The target is a UspA domain protein from Natrialbaceae: MHTALVVLTDETADERLLDAAKRYASGTDTELLVCRFIDRKEYQNDARNEARDGKQVKTIEMIEEEAEEEATAVADRAFADGDVSYTAIGAAGELPKKIIEVADERDCGHLFVSGRKRSPTGKALFGDIAQAVLLRFDGPVTVTTN

The starting design is a 63-residue minibinder: RRRRRYVIYIHMRRRRENEEREERNKTVVVINDDKEDAKELLKELKRELEKKGIKSRMRLVEE

Backbone model:
């Protein structure tokens, strides 16, 4: 059994990314691990606003549970025809470091990540997260672009 | 008619700093649905990898 990580960031449903992962896993013993990653900076800003308003601050566990629900909804829709095996999780932390940590912890042999929509000056072809994953992961990486 | 995809297959080798030599082969697949955009992306990606000292072989395939 092989596990491949499908990286979901601030984008909702990247049709190309999910289709590429589906094609890769269909008819094989590959399990897709669909993970919605929440960057520390995003939830730190939310926590400051909530504290200022006198509200309860969400824990990391609550943020990851919400992210898992998002990943589940995305995966359920993308893989509805039942031709792939998948698991959905949520993870919060410092990106891109957290992406590599999850890949290592789950023994992932392949990563699927979405690239930038466009590169205005050609300096950052895949965006900071996709580029870092491409260079840091010790294994095959599929990057989808729009 | 089927939707066209343009896929860039990349085989990379890199050397670690402060080591005599270590090569790692890596396959990177990039998917794009516009042929001219895929050609430009291939050229830009090759240039960026060369800047980082990463040797690569690339193939553009229509699927």
């Amino acid at each position: 059994m092989h596990t491949a990580l499908v990286v979901l960031t601030d984008e909702t449903a990247d049709e190309r990314l999910l289709d590429a992962a589906k094609r890769y896993a269909s008819g094989t013993d590959t399990e897709l691990l669909v993970c919605r990653f929440i960057d520390r900076k995003e939830y730190q800003n939310d926590a400051r606003n909530e504290a200022r308003d006198g509200k309860q601050v969400k824990t990391i566990e609550m943020i990851e549970e919400e992210a898992e629900e998002e990943a589940t909804a995305v995966a359920d829709r993308a893989f509805a025809d039942g031709d792939v095996s998948y698991t959905a999780i949520g993870a919060a932390g410092e990106l891109p470091k957290k992406i590599i940590e999850v890949a290592d912890e789950r023994d992932c042999g392949h990563l699927f990540v979405s690239g930038r929509k466009r590169s205005p000056t050609g300096k950052a072809l895949f965006g900071d997260i996709a580029q870092a994953v491409l260079l840091r992961f010790d294994g095959p990486v599929t990057v989808t672009t729009n | 008619r089927r939707r066209r995809r343009y896929v860039i297959y990349i085989h990379m080798r890199r050397r670690r700093e402060n080591e005599e030599r270590e090569e790692r082969n890596k396959t990177v697949v990039v998917i794009n649905d516009d042929k001219e955009d895929a050609k430009e992306l291939l050229k830009e990606l090759k240039r960026e990898l060369e800047k980082k000292g990463i040797k690569s072989r690339m193939r553009l395939v229509e699927e």

The site centres on a target strand running from V141 toward T145, which pairs with the binder's second strand through backbone hydrogen bonds. Beside it lies a hydrophobic patch of L125, F126, L134 and L135, met by that binder strand and the binder's helix. Target R16, R23 and D138 add charge. Residues numbered above 63 always belong to the target.

All structures and effects described here come from computation, and none has been measured in an experiment. Each mutant is made from, and compared with, the best design so far, called the template.

## Mutant 1: position 28

The edit is V to Y at position 28, where the valine rests against target L134. The mutant is predicted to bind worse and is set aside. The tyrosine lies against P140 instead, while binder V30 loses F126 and binder I31 loses a backbone bond to T145. The ring is probably too large for the valine's place.

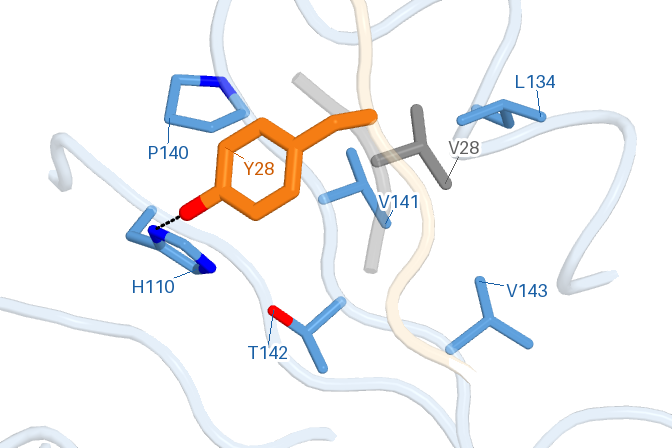
V to Y at position 28 near L134 and P140, with the old side chain gray, the new one orange and target residues blue. Only one of the repeated predictions is pictured each time, with dashes for its possible hydrogen bonds; some don't hold up in repeat predictions, and the text doesn't count them.

## Mutant 2: position 27

T to I at position 27 alters a residue whose backbone pairs with target V141. Predicted affinity holds about level, and the template stays. The pose shifts but the pairing survives, as might be expected of a bond that needs no particular side chain.

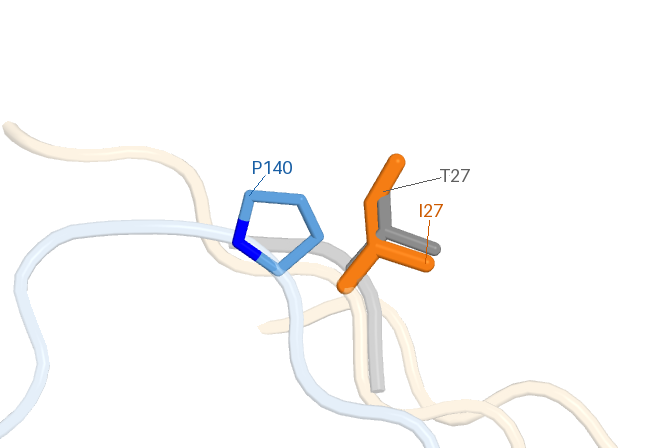
T to I at position 27, beside target P140.

## Mutant 3: positions 29, 33 and 44

The edits are V to Q at position 29, D to G at position 33 and E to D at position 44. The valine touches target T142, the aspartate forms a salt bridge with target R16, and the glutamate lies against L125. Together they are predicted to be harmless, but none is kept. In a shifted pose, binder Q29 hydrogen-bonds to T142 and the backbone of G33 to T145, perhaps offsetting the contacts given up at positions 33 and 44.

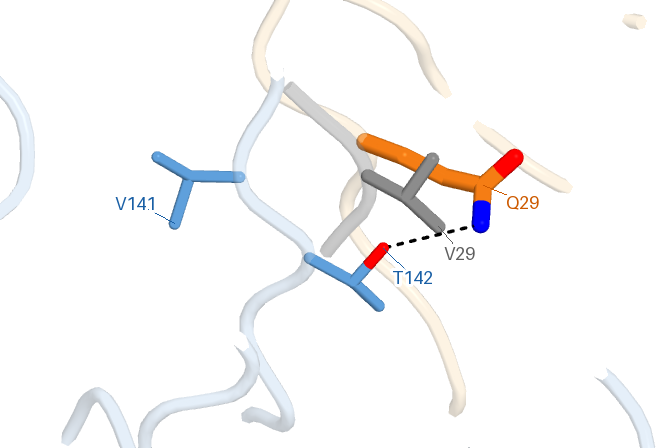
V to Q at position 29, with target V141 and T142.

## Mutant 4: position 48

In the helix, E to H at position 48 replaces a side chain that leans on target L125. The mutant is about as likely to bind, by the model, and the template stands. The histidine only grazes Q131, which suggests that the glutamate's packing contributes little.

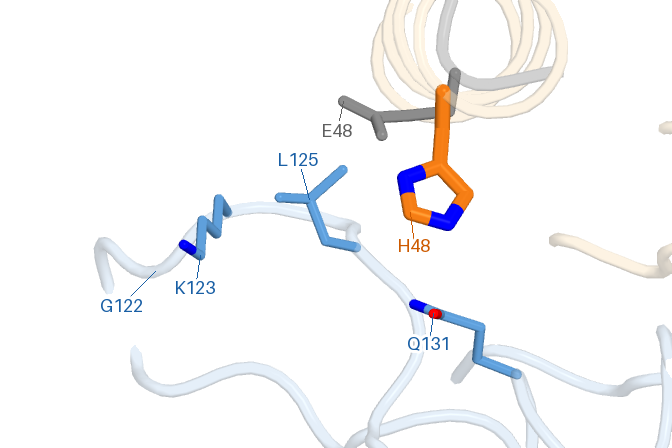
E to H at position 48, near target L125 and Q131.

## Mutant 5: positions 29, 47 and 63

V to L at position 29 comes with R to K at position 47 and E to R at position 63. Only the valine has steady target contacts, pairing with V141 and V143 and touching T142. Predicted affinity hardly moves, so the edits are dropped. Leucine keeps those contacts despite a shift in pose, so there appears to be room here for a larger residue.

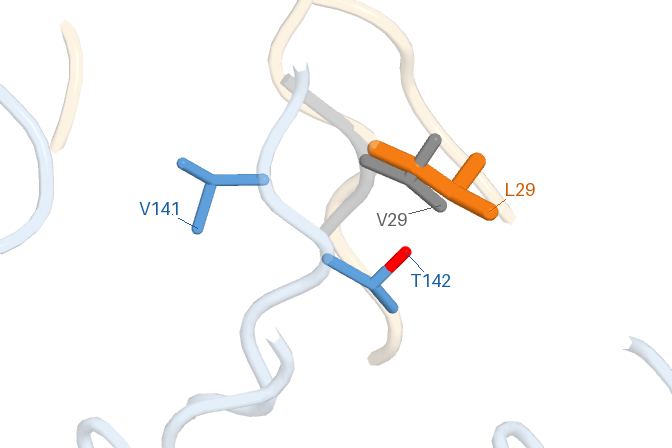
V to L at position 29, with target V141 and T142.

## Mutant 6: positions 27 and 29

T to Q at position 27 and V to S at position 29 both fall on residues that pair with the target strand. The mutant is predicted to bind better and becomes the template. The pairing persists, serine still touches T142, and binder I31 now reaches T142 too. That added contact also appears in mutants with no predicted gain, so it does not explain the result, and neither edit can be credited alone.

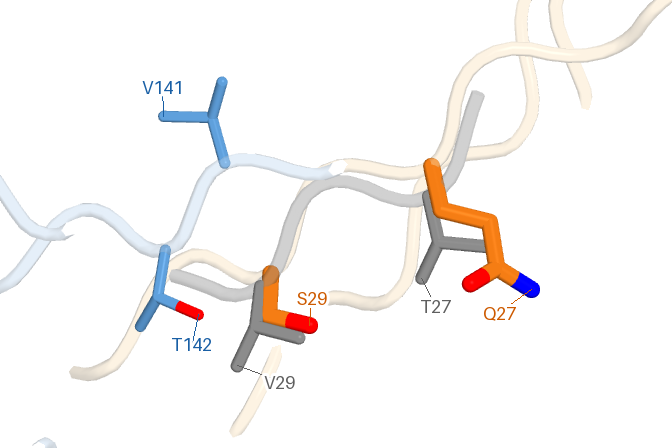
V to S at position 29 and T to Q at position 27, with target V141 and T142.

## Mutant 7: positions 30, 44 and 54

This mutant combines V to G at position 30, E to D at position 44 and I to V at position 54. The old residues meet target F126, L125 and, faintly, L135, respectively. Predicted affinity falls steeply, and the template is retained. The binder cannot be placed reliably, so no new contacts can be read. Glycine is a plausible culprit, since it removes the side chain facing F126 and tends to destabilize strands, but its effect is not isolated.

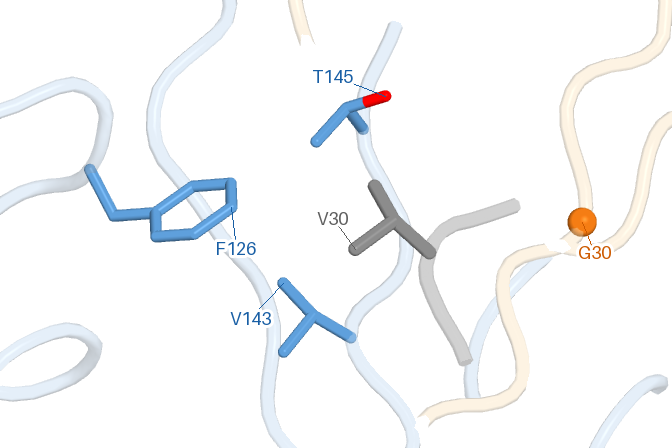
V to G at position 30, laid onto the template's pose, with target F126, V143 and T145.

## Mutant 8: position 14

The edit is R to V at position 14, in the first strand. The arginine bonds to the backbone of target L135 in the starting design but has no steady partner in the present template. The edit is predicted to be helpful and is carried forward. Valine makes no lasting contact either, so the interface offers no explanation. Its preference for strands may steady the binder's own fold.

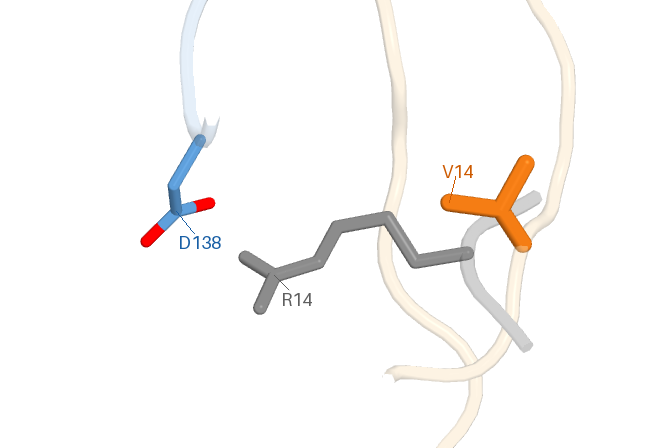
R to V at position 14, with target D138.

## Mutant 9: positions 2, 28 and 33

The edits are R to Y at position 2, V to S at position 28 and D to M at position 33. The arginine sits near the like charge of target R23, the valine covers L134, and the aspartate pairs with target R16. By the model, the mutant is much less likely to bind, and it is discarded. The binder shifts, with methionine settling against F126, V143 and T145, serine only brushing P140 and V141, and tyrosine finding no partner. Losing both hydrophobic packing and salt bridges may account for the drop.

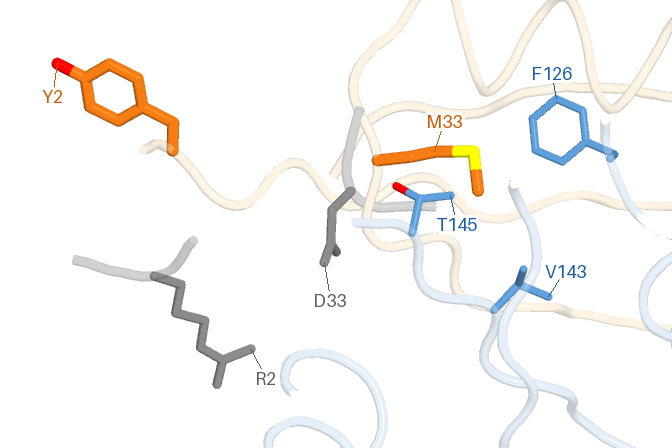
D to M at position 33 and R to Y at position 2, with the old binder laid onto the new pose and target F126, V143 and T145 drawn.

## Mutant 10: positions 5 and 52

R to N at position 5 replaces a residue lying against target R23, and K to T at position 52 replaces one that skims Q131. Predicted affinity falls, and neither edit is kept. The asparagine hydrogen-bonds to target R16, the threonine has no steady contact, and binder E44 loses a salt bridge to R118. These losses may outweigh any relief from separating two arginines.

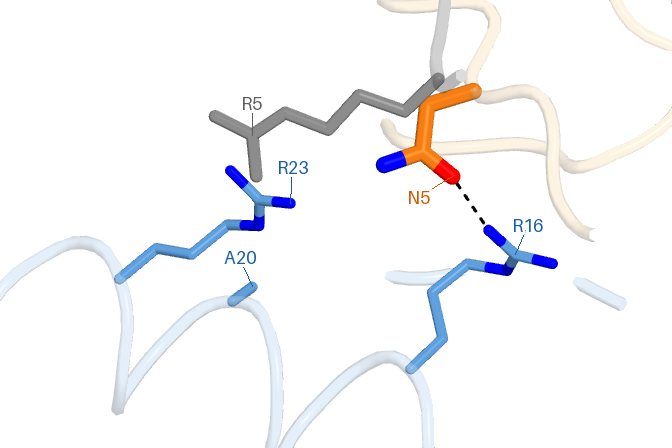
R to N at position 5, with target R16, A20 and R23.

## Mutant 11: position 32

N to H at position 32 changes a hydrogen-bond partner of target T145. The mutant is predicted to bind about as well, leaving the template in place. Histidine bonds to T145 and touches N146, and binder D37 gains a salt bridge to K117. Such polar contacts may gain little over contact with water.

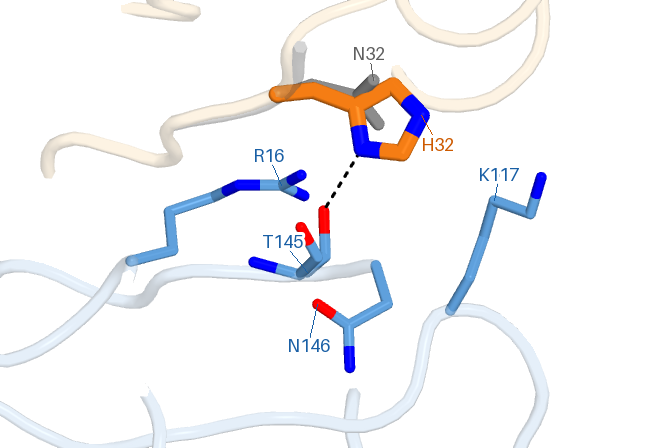
N to H at position 32, near target K117, T145 and N146.

## Mutant 12: position 40

E to A at position 40 trims a helix residue in marginal contact with target R118. The edit is predicted to be harmless, though it is not adopted. Alanine has no steady contact, and the bridge from binder E44 to R118 disappears, suggesting that this bridge is dispensable.

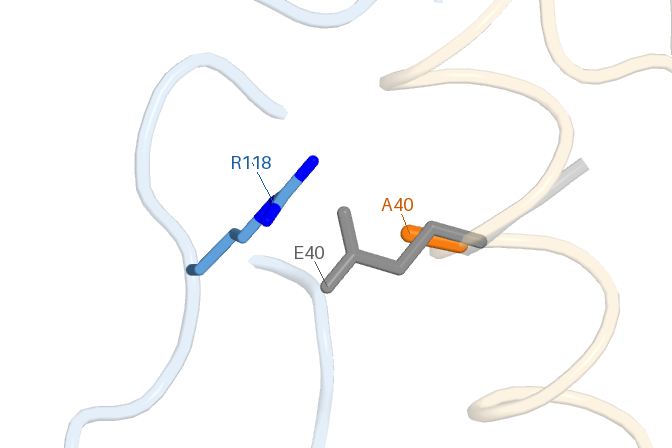
E to A at position 40, with target R118.

## Mutant 13: positions 28, 29 and 44

V to L at position 28 is joined by S to L at position 29 and E to Y at position 44. The valine contacts target L134, the serine pairs with V141 and V143, and the glutamate meets R118 and L125. The mutant is predicted to bind far worse and is dropped. Binder L28 moves to V143, L29 loses the backbone pairing, and Y44 lies on F126 as V30 loses it. Leucine at position 29 is tolerated in mutant 5, so bulk at the other two positions, or the combination, probably disturbs the strand.

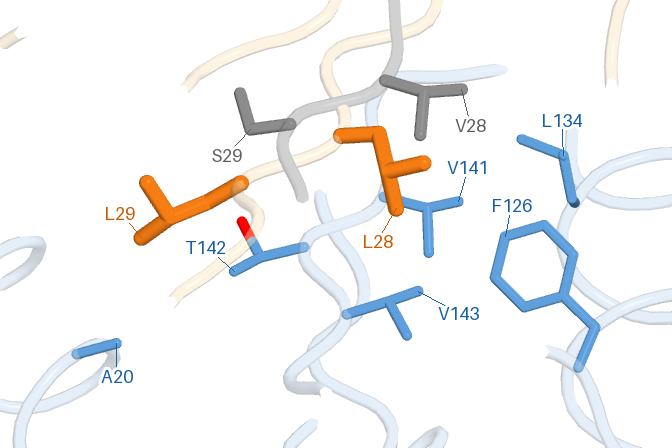
S to L at position 29 and V to L at position 28, with target F126, L134 and V141 to V143.

## Mutant 14: position 3

R to P at position 3 removes a loop arginine that just reaches target R23. Predicted affinity is essentially unchanged, as is the template. Proline makes no steady contact, and there was apparently little to lose.

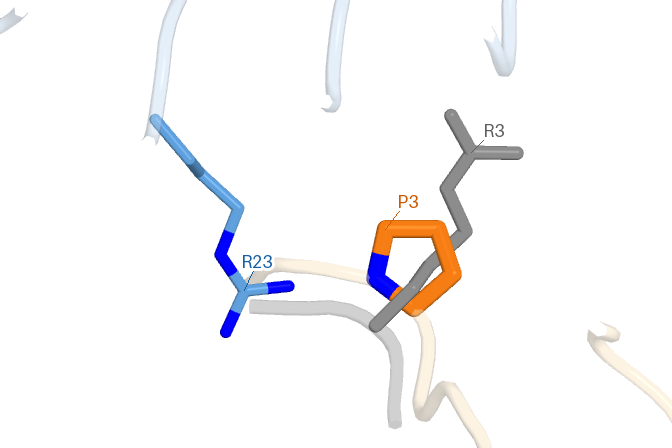
R to P at position 3, with target R23.

## Mutant 15: positions 2, 26 and 44

The edits are R to L at position 2, K to Q at position 26 and E to Q at position 44. The arginine is near target R23, the lysine bonds to the backbone of L134, F137 and G139, and the glutamate meets R118 and L125. This mutant is more likely to bind, by the model, and becomes the template. Leucine rests against target R23, binder Q26 preserves the lysine's bonds, and Q44 bonds to the backbone of K117. Binder R24 also gains contacts with F137 and D138, and D37 bridges to K117. Trading repulsion for packing may help, although the credit cannot be divided among the edits.

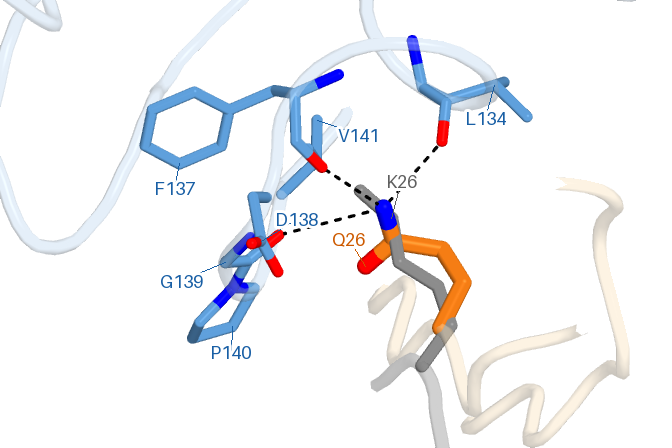
K to Q at position 26, with target L134, F137 and G139.

## Mutant 16: position 1

R to K at position 1 alters a terminal residue with no steady target contact. The exchange is predicted to be harmless and is not kept. Lysine is equally unengaged and carries the same charge, which probably explains the indifference.

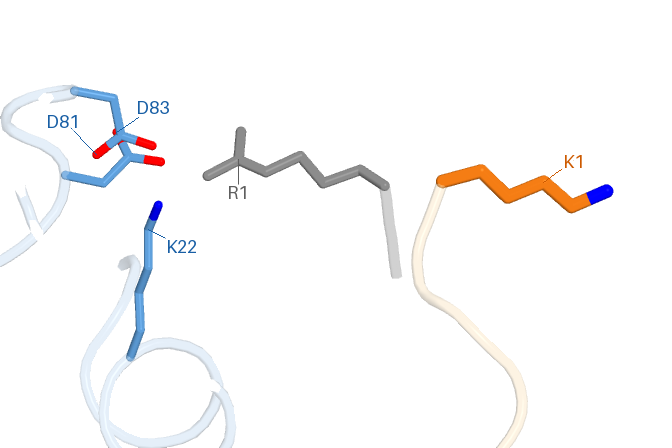
R to K at position 1, with target K22, D81 and D83.

## Mutant 17: positions 3, 12 and 26

R to D at position 3 accompanies M to W at position 12 and Q to F at position 26. The arginine's backbone bonds to target R23, the methionine grazes L134 and L135, and the glutamine bonds to the backbone of L134, F137 and G139. The set is predicted to be very harmful, and the template stands. The pose shifts as aspartate pairs with target R16, tryptophan finds no partner and phenylalanine merely skims L134. The phenyl ring cannot replace glutamine's hydrogen bonds, a likely but unproven cause.

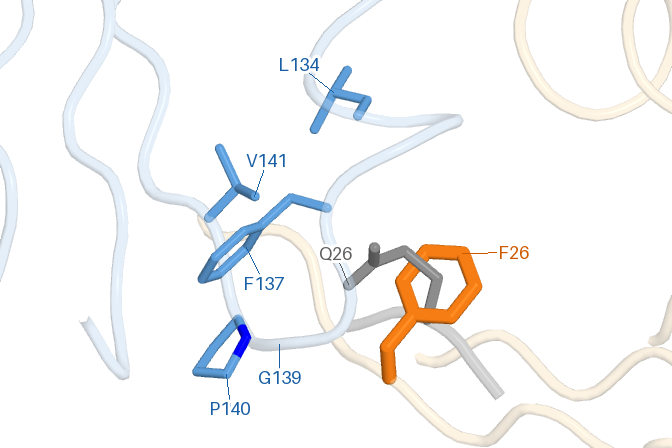
Q to F at position 26, with target L134, F137 and G139.

## Mutant 18: position 27

Q to M at position 27 replaces a residue that touches target P140 and pairs with V141. Predicted affinity stays about the same, and glutamine is retained. Methionine keeps the backbone bond but not the P140 contact, again suggesting that the backbone matters most here.

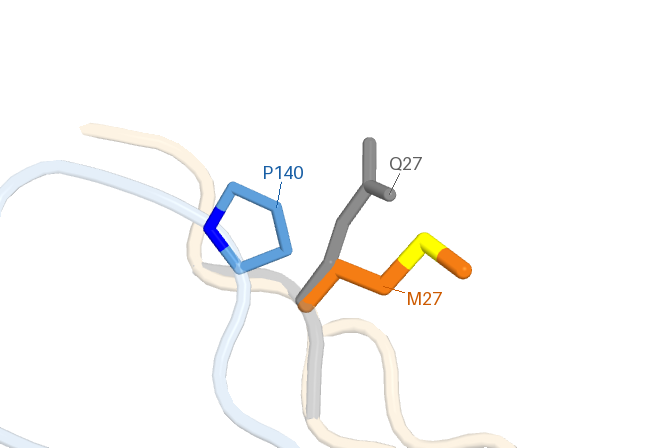
Q to M at position 27, beside target P140.

## Mutant 19: positions 14 and 45

The edits are V to R at position 14 and L to V at position 45. The old valine lightly touches target L135, and the leucine rests on F126. Predicted affinity falls sharply, and both edits are rejected. The arginine bonds to the backbone of L134 and L135, while binder R24 loses its bonds to L135 and F137, so the two arginines may compete. This agrees with mutant 8, but binder V45 may share the blame: although it touches L125 and F126, valine suits a helix less well than leucine.

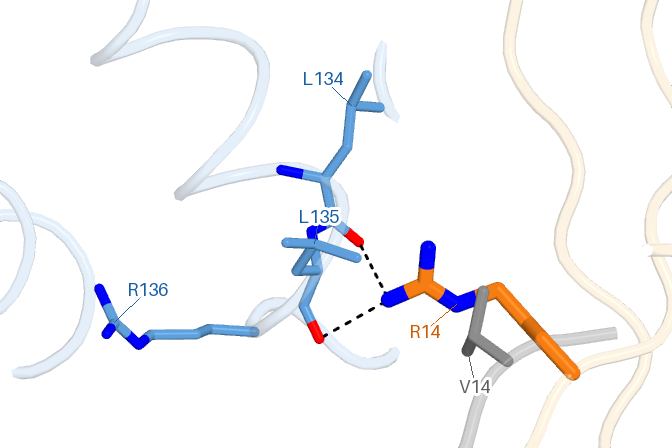
V to R at position 14, with target L134, L135 and R136.

## What the target asks of a binder

The best design overall is mutant 15: RLRRRYVIYIHMRVRRENEEREERNQQVSVINDDKEDAKELLKQLKRELEKKGIKSRMRLVEE

It carries L2, V14, Q26, Q27, S29 and Q44. Its interface is modelled with confidence, and it is predicted to bind far better than the starting design.

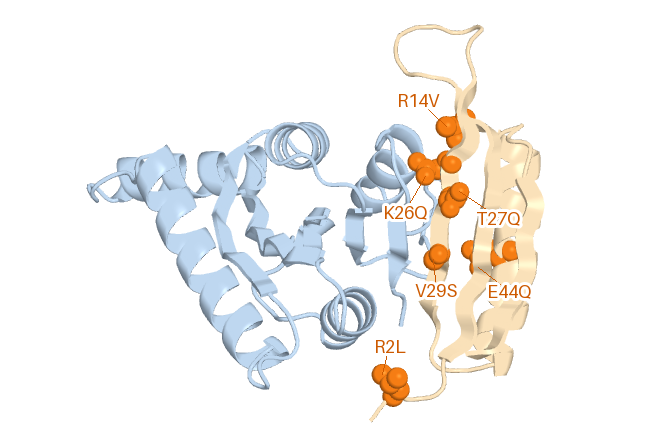
The final complex, with the target pale blue, the binder pale orange and side chains that differ from the start as orange spheres.

The predictions favor a binder strand whose positions 27, 29 and 31 pair with the backbone of target V141, V143 and T145. Positions 27 and 29 accept varied side chains, with glutamine and serine together faring best. The intervening positions, 28 and 30, favor compact hydrophobic valines against L134 and F126. Position 26 favors a hydrogen-bond donor, glutamine or lysine, for the target backbone from L134 to G139, which binder R24 also engages.

Around this strand, the best design places leucine at position 45 against F126, glutamine at position 44 by K117, and leucine at position 2 against target R23, though none is tested alone. Valine is favored over arginine at position 14. Single edits at positions 1, 3, 32, 40 and 48 make little predicted difference.

The predictions argue against a large ring at position 28. Less directly, because the edits come in groups, they also disfavor serine or leucine there, glycine at position 30 and phenylalanine at position 26. New contacts elsewhere do not appear to make up for disturbing this central strand.